# Single edits to a minibinder against the head-to-tail stopper

The target is a bacterial head-to-tail stopper protein.

Target sequence: MYVKRKDTGEELFRGPASSAKAFYGNGTRLLDRIVDTTDPDNPVEIQAGVLVELELCYEDTTPEKLLYLADTDWYVVREQETGKPMPVEVRARRSAIRVSL

Starting binder sequence: GLSKSEQLRRARRRARRYGLSPDEQKPVDFVFKQLINGDPNDPETVEEAKTSVKELKRFLSVKQFRLVKRQLKRLARDNGWTEILAFLESQ

A model of the two together, with the target as the first chain:
């Protein structure tokens, strides 16, 4: 799995999907944050950082195609239970993955 | 030795003093869990943990990583992560 900044397209991380989700799964990151920990009992934030939006991208491999289906299965359940349709892009990608397996 | 849940509880309690944001605490907690619950004898698991430690070093400030590294070394020692412990000593 790889992670990009939405604003620049810069790749920030590439590695195991579990790590990508743990580090970047919230879809944002504070860049340039600085905390002074000189006194461990009184950490002080001296620079707040800038919030950047992220895109978590799946590799074009069978394990990550299956992972995408697993990660988006809840949309299928929600649509069946509530009638709220899944996002168009999710439906299209699920269909393309199923044809390609 | 301490139970897996007790190791995690103690590591989390100590880490509360490191000035981590919620977004920084999440990956720290993930790496704690890798070293507590993972198989230290599985080469794939060792490489995944190494990748996570390298990314954590890039993700945190130098001072924050130094503090978190103390906890990672303790967890690696207590759970038999010989290669991860050697890697952490070199950082």
């Amino acid at each position: 799995m790889y992670v990009k900044r939405k604003d620049t397209g810069e790749e920030l991380f590439r590695g195991p999907a579990s790590s990508a989700k743990a580090f970047y799964g919230n879809g944002t990151r504070l860049l340039d944050r600085i905390v002074d920990t000189t006194d461990p009992d009184n950490p002080v934030e001296i620079q707040a950082g800038v919030l950047v939006e992220l895109e978590l991208c799946y590799e074009d491999t069978t394990p990550e195609k299956l992972l995408y289906l697993a990660d988006t299965d809840w949309y299928v359940v929600r649509e069946q239970e509530t009638g709220k349709p899944m996002p168009v892009e999710v439906r299209a990608r699920r269909s393309a993955i199923r044809v390609s397996l | 030795g301490l139970s897996k849940s007790e190791q995690l509880r103690r590591a989390r309690r100590r880490a509360r003093r490191y000035g981590l944001s919620p977004d920084e605490q999440k990956p720290v907690d993930f790496v704690f869990k890798q070293l507590i619950n993972g198989d230290p004898n599985d080469p794939e698991t060792v490489e995944e943990a190494k990748t996570s430690v390298k990314e954590l070093k890039r993700f945190l400030s130098v001072k924050q990583f130094r503090l978190v590294k103390r906890q990672l070394k303790r967890l690696a020692r207590d759970n038999g992560w010989t290669e991860i412990l050697a890697f952490l000593e070199s950082q």

All structures and binding effects reported here are computed; they are plausible, but they are predictions and not measurements.

## E55I

The first edit replaces Glu55, in the third helix of the binder, with isoleucine. In the starting design, which serves as the first parent, Glu55 lies against Phe13, Phe23 and Tyr24 of the target and hydrogen-bonds to Tyr24.

With E55I in place, the binder is predicted to underperform the parent, which is retained. The model does not settle on a reliable placement for the variant, so its contacts cannot be read. Isoleucine is nonpolar and cannot replace the hydrogen bond to Tyr24, which is a likely part of the loss.

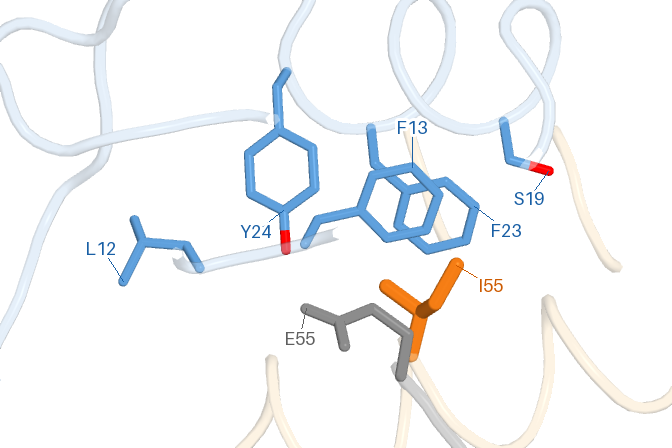
Close-up of E55I, with the old side chain in gray, the new one in orange and target residues, including Phe13, Phe23 and Tyr24, in blue. Here and below, any dashes link polar atoms that lie close in one sampled model; only those that persist from model to model count as bonds in the text.

## K63Q

Lys63 sits in the fourth helix of the binder. In the parent it makes only marginal contact with Asp36, Thr37 and Thr38 of the target. The edit exchanges this long, positively charged side chain for a shorter, neutral amide.

Entry K63Q — effect: predicted to be favorable for binding. The edit is carried forward, and the new parent has Gln63. The glutamine now rests firmly against target Thr37. A plausible reason is that an uncharged polar side chain suits the polar threonine better than a lysine that was hardly engaged.

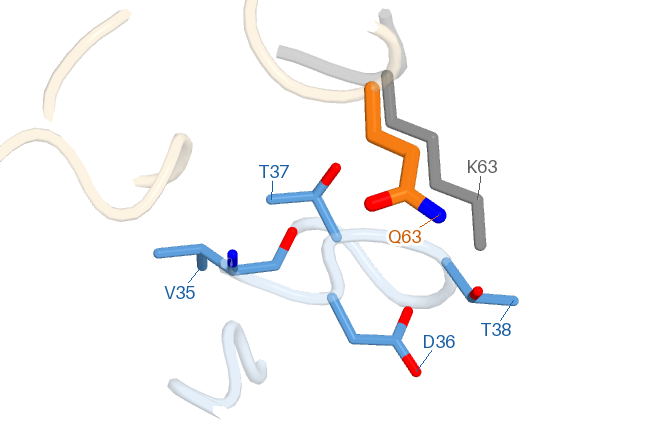
Close-up of K63Q beside target residues Val35, Asp36, Thr37 and Thr38.

## K26S

Lys26, in the second helix of the binder, lies along Ala22 of the target. The edit puts serine there, removing both the positive charge and most of the side chain's length.

The K26S substitution is predicted to reduce affinity for the target, and the parent is unchanged. Ser26 has only a slight contact left with target Ala22. The simplest inference is one of size: serine is too short to cover the surface that lysine covers.

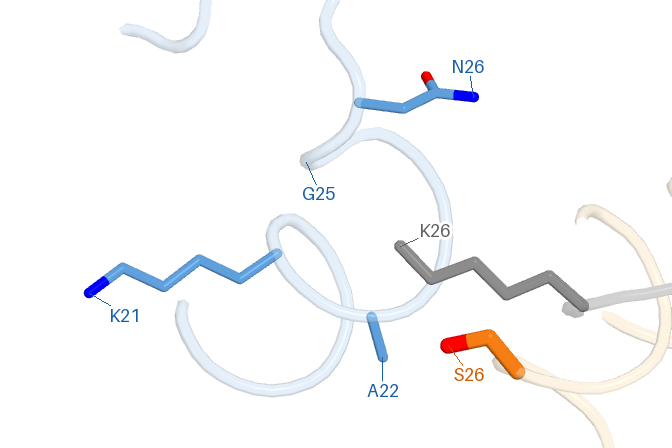
Close-up of K26S beside target residues Lys21, Ala22, Gly25 and Asn26.

## F30R

Phe30 is also in the second helix of the binder, where its ring packs against Ser18, Ser19 and Ala22 of the target. The edit replaces that ring with the long, positively charged side chain of arginine.

With F30R in place, the binder is predicted to perform far worse than the parent, which stays in use. No dependable binding arrangement emerges, so there are no new contacts to interpret. The loss is consistent with placing a charge where a nonpolar ring had been packed.

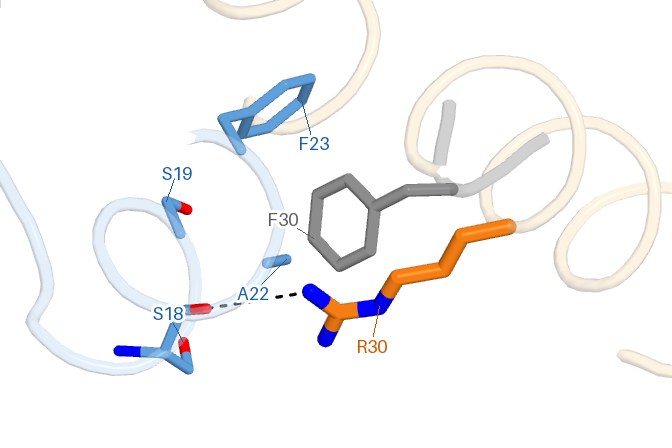
Close-up of F30R beside target residues Ser18, Ser19, Ala22 and Phe23.

## V31M

Next to Phe30, Val31 of the binder has only a glancing contact with target Phe23. The edit to methionine keeps the side chain nonpolar but makes it longer and more flexible.

Entry V31M — effect: predicted to be unfavorable for binding. The edit is dropped. Met31 has no lasting contact with the target, so the extra length brings no visible gain. Because Val31 contributed so little to begin with, the contacts do not really explain the decline.

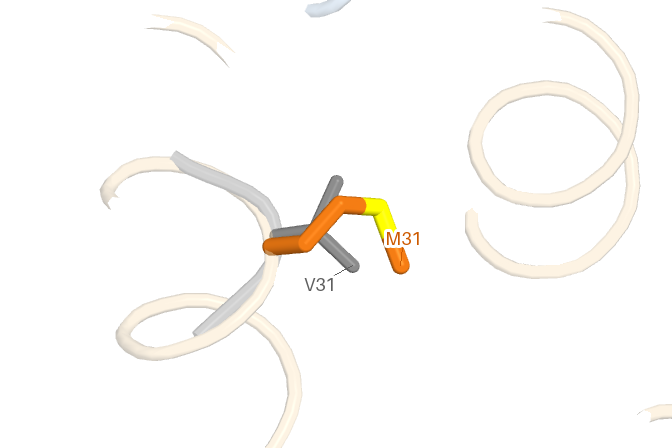
Close-up of V31M, with the old binder laid onto the new pose and no target residue close enough to be drawn.

## F30N

This edit returns to Phe30 of the binder and its packing against target Ser18, Ser19 and Ala22. Asparagine is smaller than phenylalanine, polar and uncharged.

The F30N substitution is predicted to reduce affinity for the target by a large margin, so Phe30 remains. As with arginine, the model gives no trustworthy position for the variant. Asparagine carries no charge, so charge alone cannot account for the losses at this position; losing the nonpolar ring is the more general explanation.

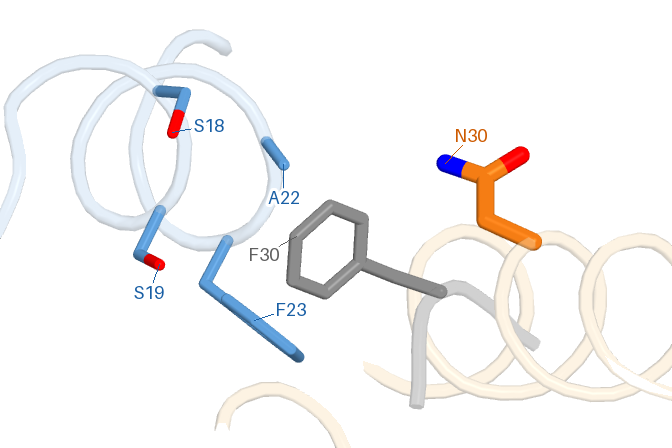
Close-up of F30N beside target residues Ser18, Ser19, Ala22 and Phe23.

## F30Y

Tyrosine is a much more conservative replacement for Phe30. It keeps the aromatic ring that packs against target Ser18, Ser19 and Ala22, and adds a hydroxyl group.

With F30Y in place, the binder is predicted to underperform the parent, which is kept. Yet Tyr30 preserves all three packing contacts and gains a hydrogen bond to target Ser18. The contacts therefore do not explain the result. One possibility is that the added polar group costs more here than its hydrogen bond returns.

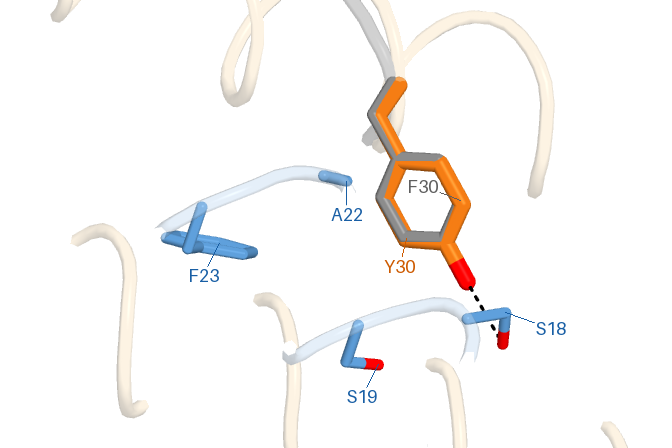
Close-up of F30Y beside target residues Ser18, Ser19, Ala22 and Phe23.

## E55D

Glu55 of the binder packs on target Phe13, Phe23 and Tyr24 and hydrogen-bonds to Tyr24. Aspartate retains the negative charge but is one carbon shorter.

Entry E55D — effect: predicted to be unfavorable for binding. The parent keeps Glu55. Asp55 contacts target Phe13, Ser19 and Phe23, and its hydrogen bond now goes to Ser19; contact with Tyr24 is gone. Elsewhere, binder Lys26 loses its packing on target Ala22, and Phe30 loses its packing on Ser18 and Ser19. The shorter side chain probably cannot maintain the glutamate's contacts, so negative charge alone is not enough.

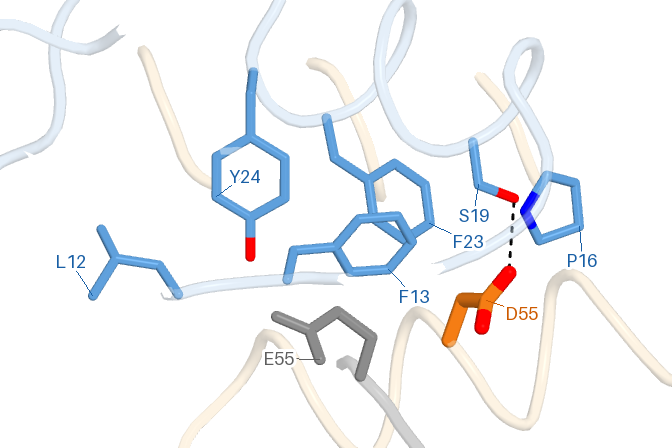
Close-up of E55D beside target residues Leu12, Phe13, Pro16, Ser19, Phe23 and Tyr24.

## R17K

Arg17, in the first helix of the binder, forms a salt bridge with Asp41 of the target. The edit to lysine changes the shape of the side chain but keeps its positive charge.

The R17K substitution is predicted to be neutral with respect to affinity for the target. With no clear gain, it is not adopted. Lys17 forms the same salt bridge with target Asp41, which suggests that a positive charge of suitable length is what matters here, whichever residue carries it.

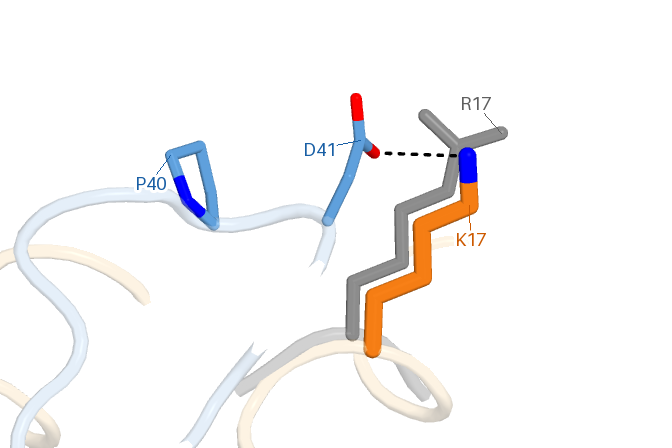
Close-up of R17K beside target residues Pro40 and Asp41.

## E55A

Alanine removes nearly all of the Glu55 side chain, including the acid group that hydrogen-bonds to target Tyr24. The parent residue also packs on target Phe13, Phe23 and Tyr24.

With E55A in place, the binder is predicted to underperform the parent, and the edit is set aside. Ala55 still touches target Phe13 and Phe23 but not Tyr24, while binder Val31 gains packing on Phe23. That gain does not offset the loss, which plausibly reflects the missing acid group and the contact with Tyr24.

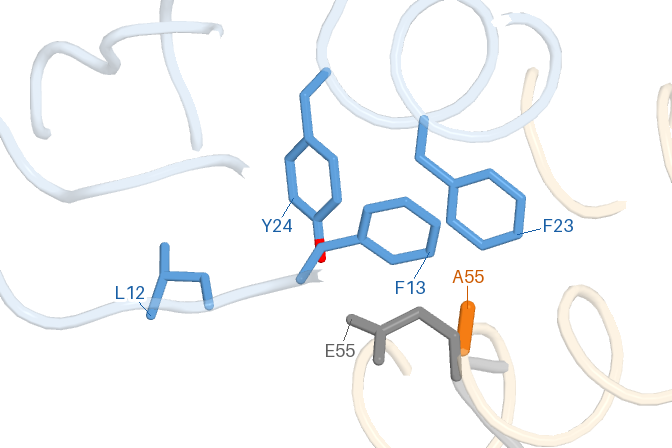
Close-up of E55A beside target residues Leu12, Phe13, Phe23 and Tyr24.

## T51I

Thr51 lies in the third helix of the binder and, in the current parent, packs on Phe13 and Pro16 of the target. The edit to isoleucine removes the hydroxyl group and adds nonpolar bulk.

Entry T51I — effect: predicted to be favorable for binding. The edit joins K63Q in the new parent. Ile51 touches the same two target residues, so the list of contacts does not change. The likely benefit is a better match in character, since a larger nonpolar side chain suits a phenylalanine and a proline.

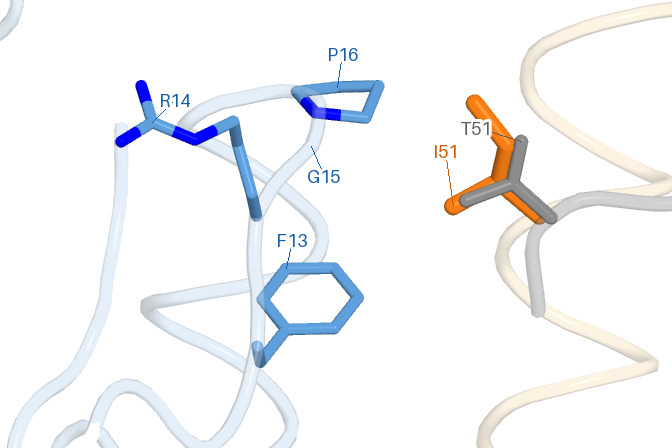
Close-up of T51I beside target residues Phe13, Arg14, Gly15 and Pro16.

## S52D

Ser52, the next residue in the third helix of the binder, hydrogen-bonds to Ser19 of the target. Aspartate is larger and negatively charged.

The S52D substitution is predicted to enhance affinity for the target. It is carried forward, giving a parent with K63Q, T51I and S52D. Asp52 keeps the hydrogen bond to target Ser19 and adds packing on Phe23. Elsewhere, binder Glu24 packs on target Arg33, Ser61 hydrogen-bonds to the backbone of Val35, and Gln63 packs on Asp36. The larger side chain may help by making a second contact without giving up the first.

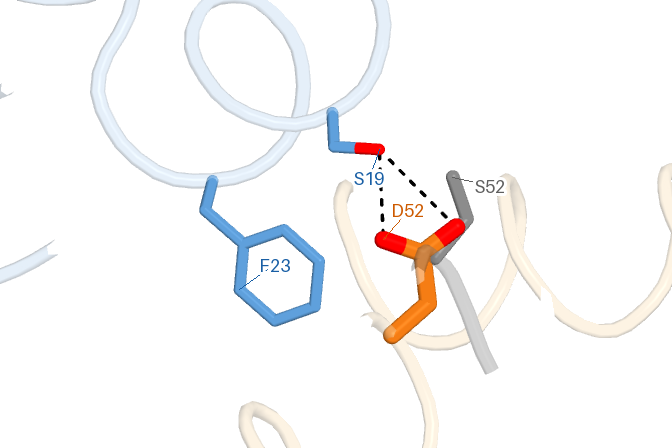
Close-up of S52D beside target residues Ser19 and Phe23.

## L56S

Leu56, in the third helix of the binder, packs on Phe23 of the target. The edit replaces it with serine, which is smaller and polar.

With L56S in place, the binder is predicted to underperform the parent, which stays as it was. Ser56 hardly reaches target Phe23. The backbone of binder Phe59 gains a hydrogen bond to Arg29, but Lys26 loses its contacts with Lys21 and Ala22, and Gln63 loses its hydrogen bond to Thr37. Losing nonpolar bulk beside an aromatic residue is the probable cause.

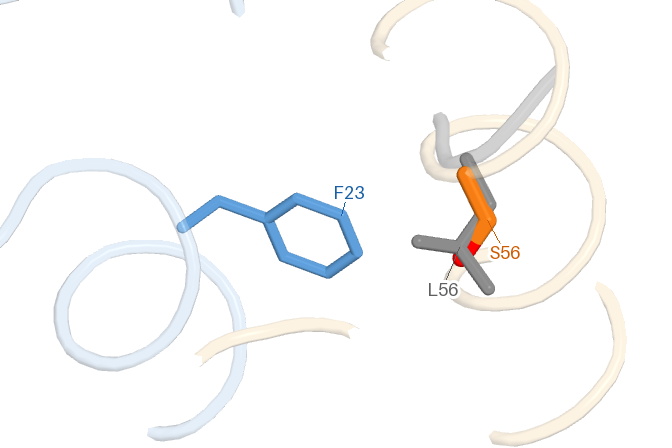
Close-up of L56S beside target residue Phe23.

## F30S

Here Phe30, still packed on target Ser18, Ser19 and Ala22, is cut back to a small, polar serine.

Entry F30S — effect: predicted to be unfavorable for binding. The parent retains Phe30. Ser30 keeps only a faint contact with target Ala22. Other binder residues gain contacts: Ser21 with Arg33, Lys26 with Asn26, and Gln63 with Thr37. Against these, Ser61 loses its hydrogen bond to the backbone of Val35, and Gln63 its packing on Asp36. The scattered gains do not appear to make up for the missing ring.

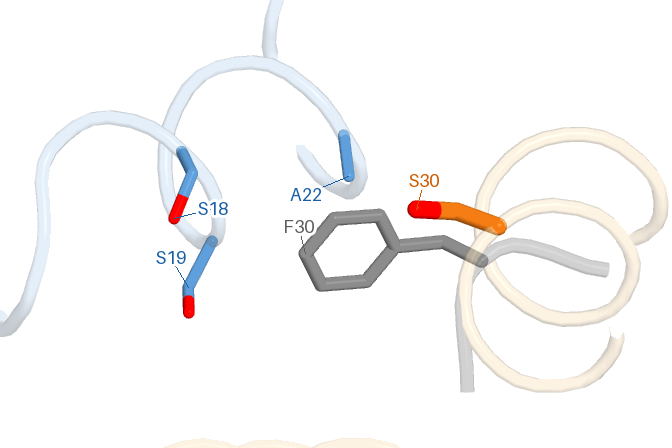
Close-up of F30S beside target residues Ser18, Ser19 and Ala22.

## L56R

The edit to arginine replaces Leu56, which packs on target Phe23, with a longer and positively charged side chain.

The L56R substitution is predicted to reduce affinity for the target severely, and it is not kept. The variant has no well-defined predicted pose. Together with the serine result, this suggests that the position needs a nonpolar side chain and that length alone does not help.

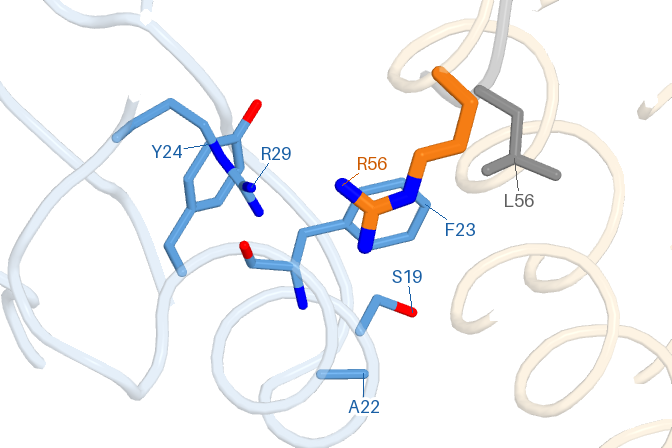
Close-up of L56R, laid onto the earlier design's pose, beside target residues Ser19, Ala22, Phe23, Tyr24 and Arg29.

## Q63F

In the current parent, Gln63 of the binder packs on target Asp36 and hydrogen-bonds to Thr37 and to the backbone of Thr37 and Thr38. Phenylalanine exchanges this polar side chain for a large aromatic ring.

With Q63F in place, the binder is predicted to match the parent, so glutamine stays. Phe63 packs on target Ile34, Val35 and Asp36, and its backbone hydrogen-bonds to Thr37. The added nonpolar packing probably balances the lost side-chain hydrogen bonds.

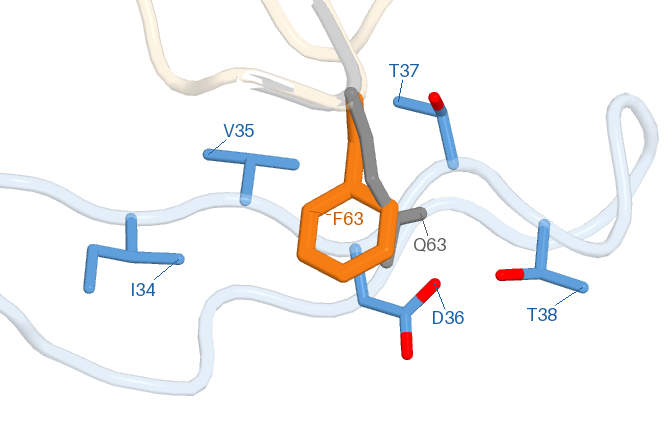
Close-up of Q63F beside target residues Ile34, Val35, Asp36, Thr37 and Thr38.

## F30H

Histidine keeps an aromatic ring at position 30 of the binder, but a smaller and more polar one than the phenylalanine that packs on target Ser18, Ser19 and Ala22.

Entry F30H — effect: predicted to be unfavorable for binding. The edit is not carried forward. His30 touches the same three target residues, but the whole binder shifts. Arg17 loses its salt bridge with target Asp41, the backbone of Gly19 its hydrogen bond to Arg33, and Glu24 its packing on Arg33. These distant losses may account for the decline better than the local contacts do.

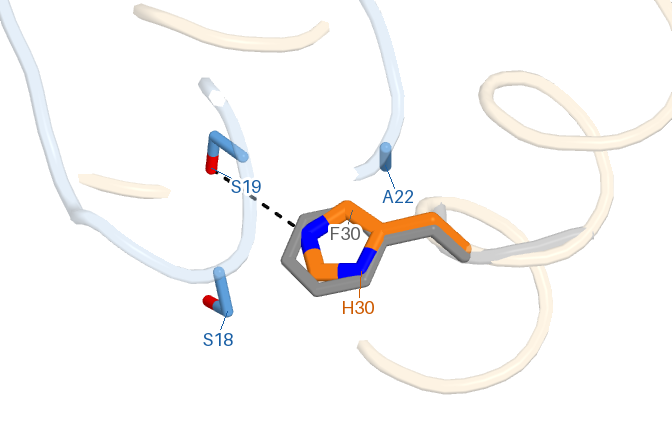
Close-up of F30H, with the old binder laid onto the new pose, beside target residues Ser18, Ser19 and Ala22.

## E55K

Lysine reverses the charge of Glu55, the binder residue that packs on target Phe13, Phe23 and Tyr24 and hydrogen-bonds to Tyr24.

The E55K substitution is predicted to reduce affinity for the target by a wide margin, leaving the parent intact. No confident arrangement is found for Lys55. Lysine is long enough to span a similar distance, so the change from negative to positive charge is the likelier problem.

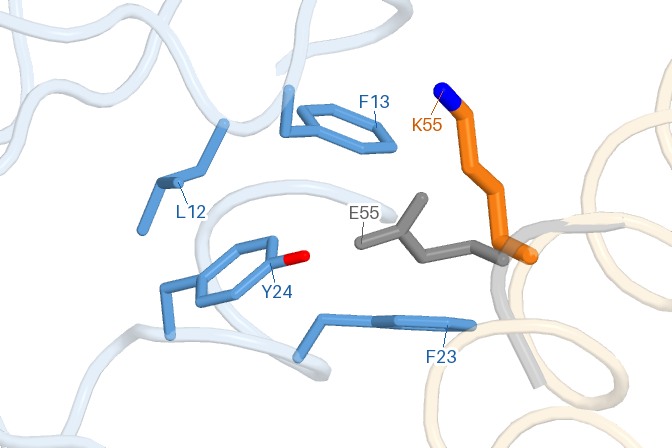
Close-up of E55K beside target residues Leu12, Phe13, Phe23 and Tyr24.

## The overall best design

The best design is the parent that carries K63Q, T51I and S52D. It is predicted to bind far better than the starting design, and its modelled interface is confident.

Final binder sequence: GLSKSEQLRRARRRARRYGLSPDEQKPVDFVFKQLINGDPNDPETVEEAKIDVKELKRFLSVQQFRLVKRQLKRLARDNGWTEILAFLESQ

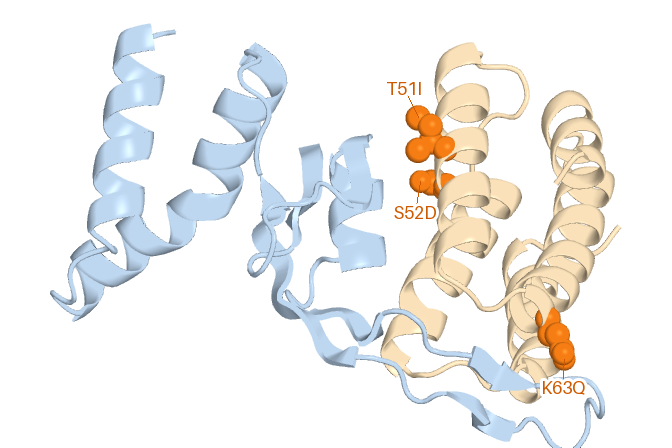
The whole final complex, with the target in pale blue, the binder in pale orange and the side chains that differ from the start as orange spheres.

## What this target wants from a binder

The predictions favor a nonpolar core flanked by polar and charged contacts. Binder position 30, against target Ser18, Ser19 and Ala22, favors phenylalanine: arginine, asparagine, serine, histidine and even tyrosine all fare worse. Position 56, against Phe23, favors leucine over serine or arginine. Position 51 gains from isoleucine beside Phe13 and Pro16.

Position 55 favors glutamate specifically. Aspartate, alanine, isoleucine and lysine all do worse, so both the acid group and its reach appear to matter. Aspartate does help at position 52, where it meets Ser19 and Phe23.

At the edges, position 17 needs a positive charge for Asp41, and arginine and lysine serve equally well. Position 63 is more tolerant: glutamine improves on lysine, and phenylalanine matches glutamine. Position 26 favors lysine over the shorter serine. Valine is preferred to methionine at position 31, though the contacts do not show why.

The predictions advise against polar or charged replacements at positions 30 and 56, and against changing Glu55. They also caution against judging an edit by its local contacts alone, since F30Y and F30H keep theirs and still lose ground.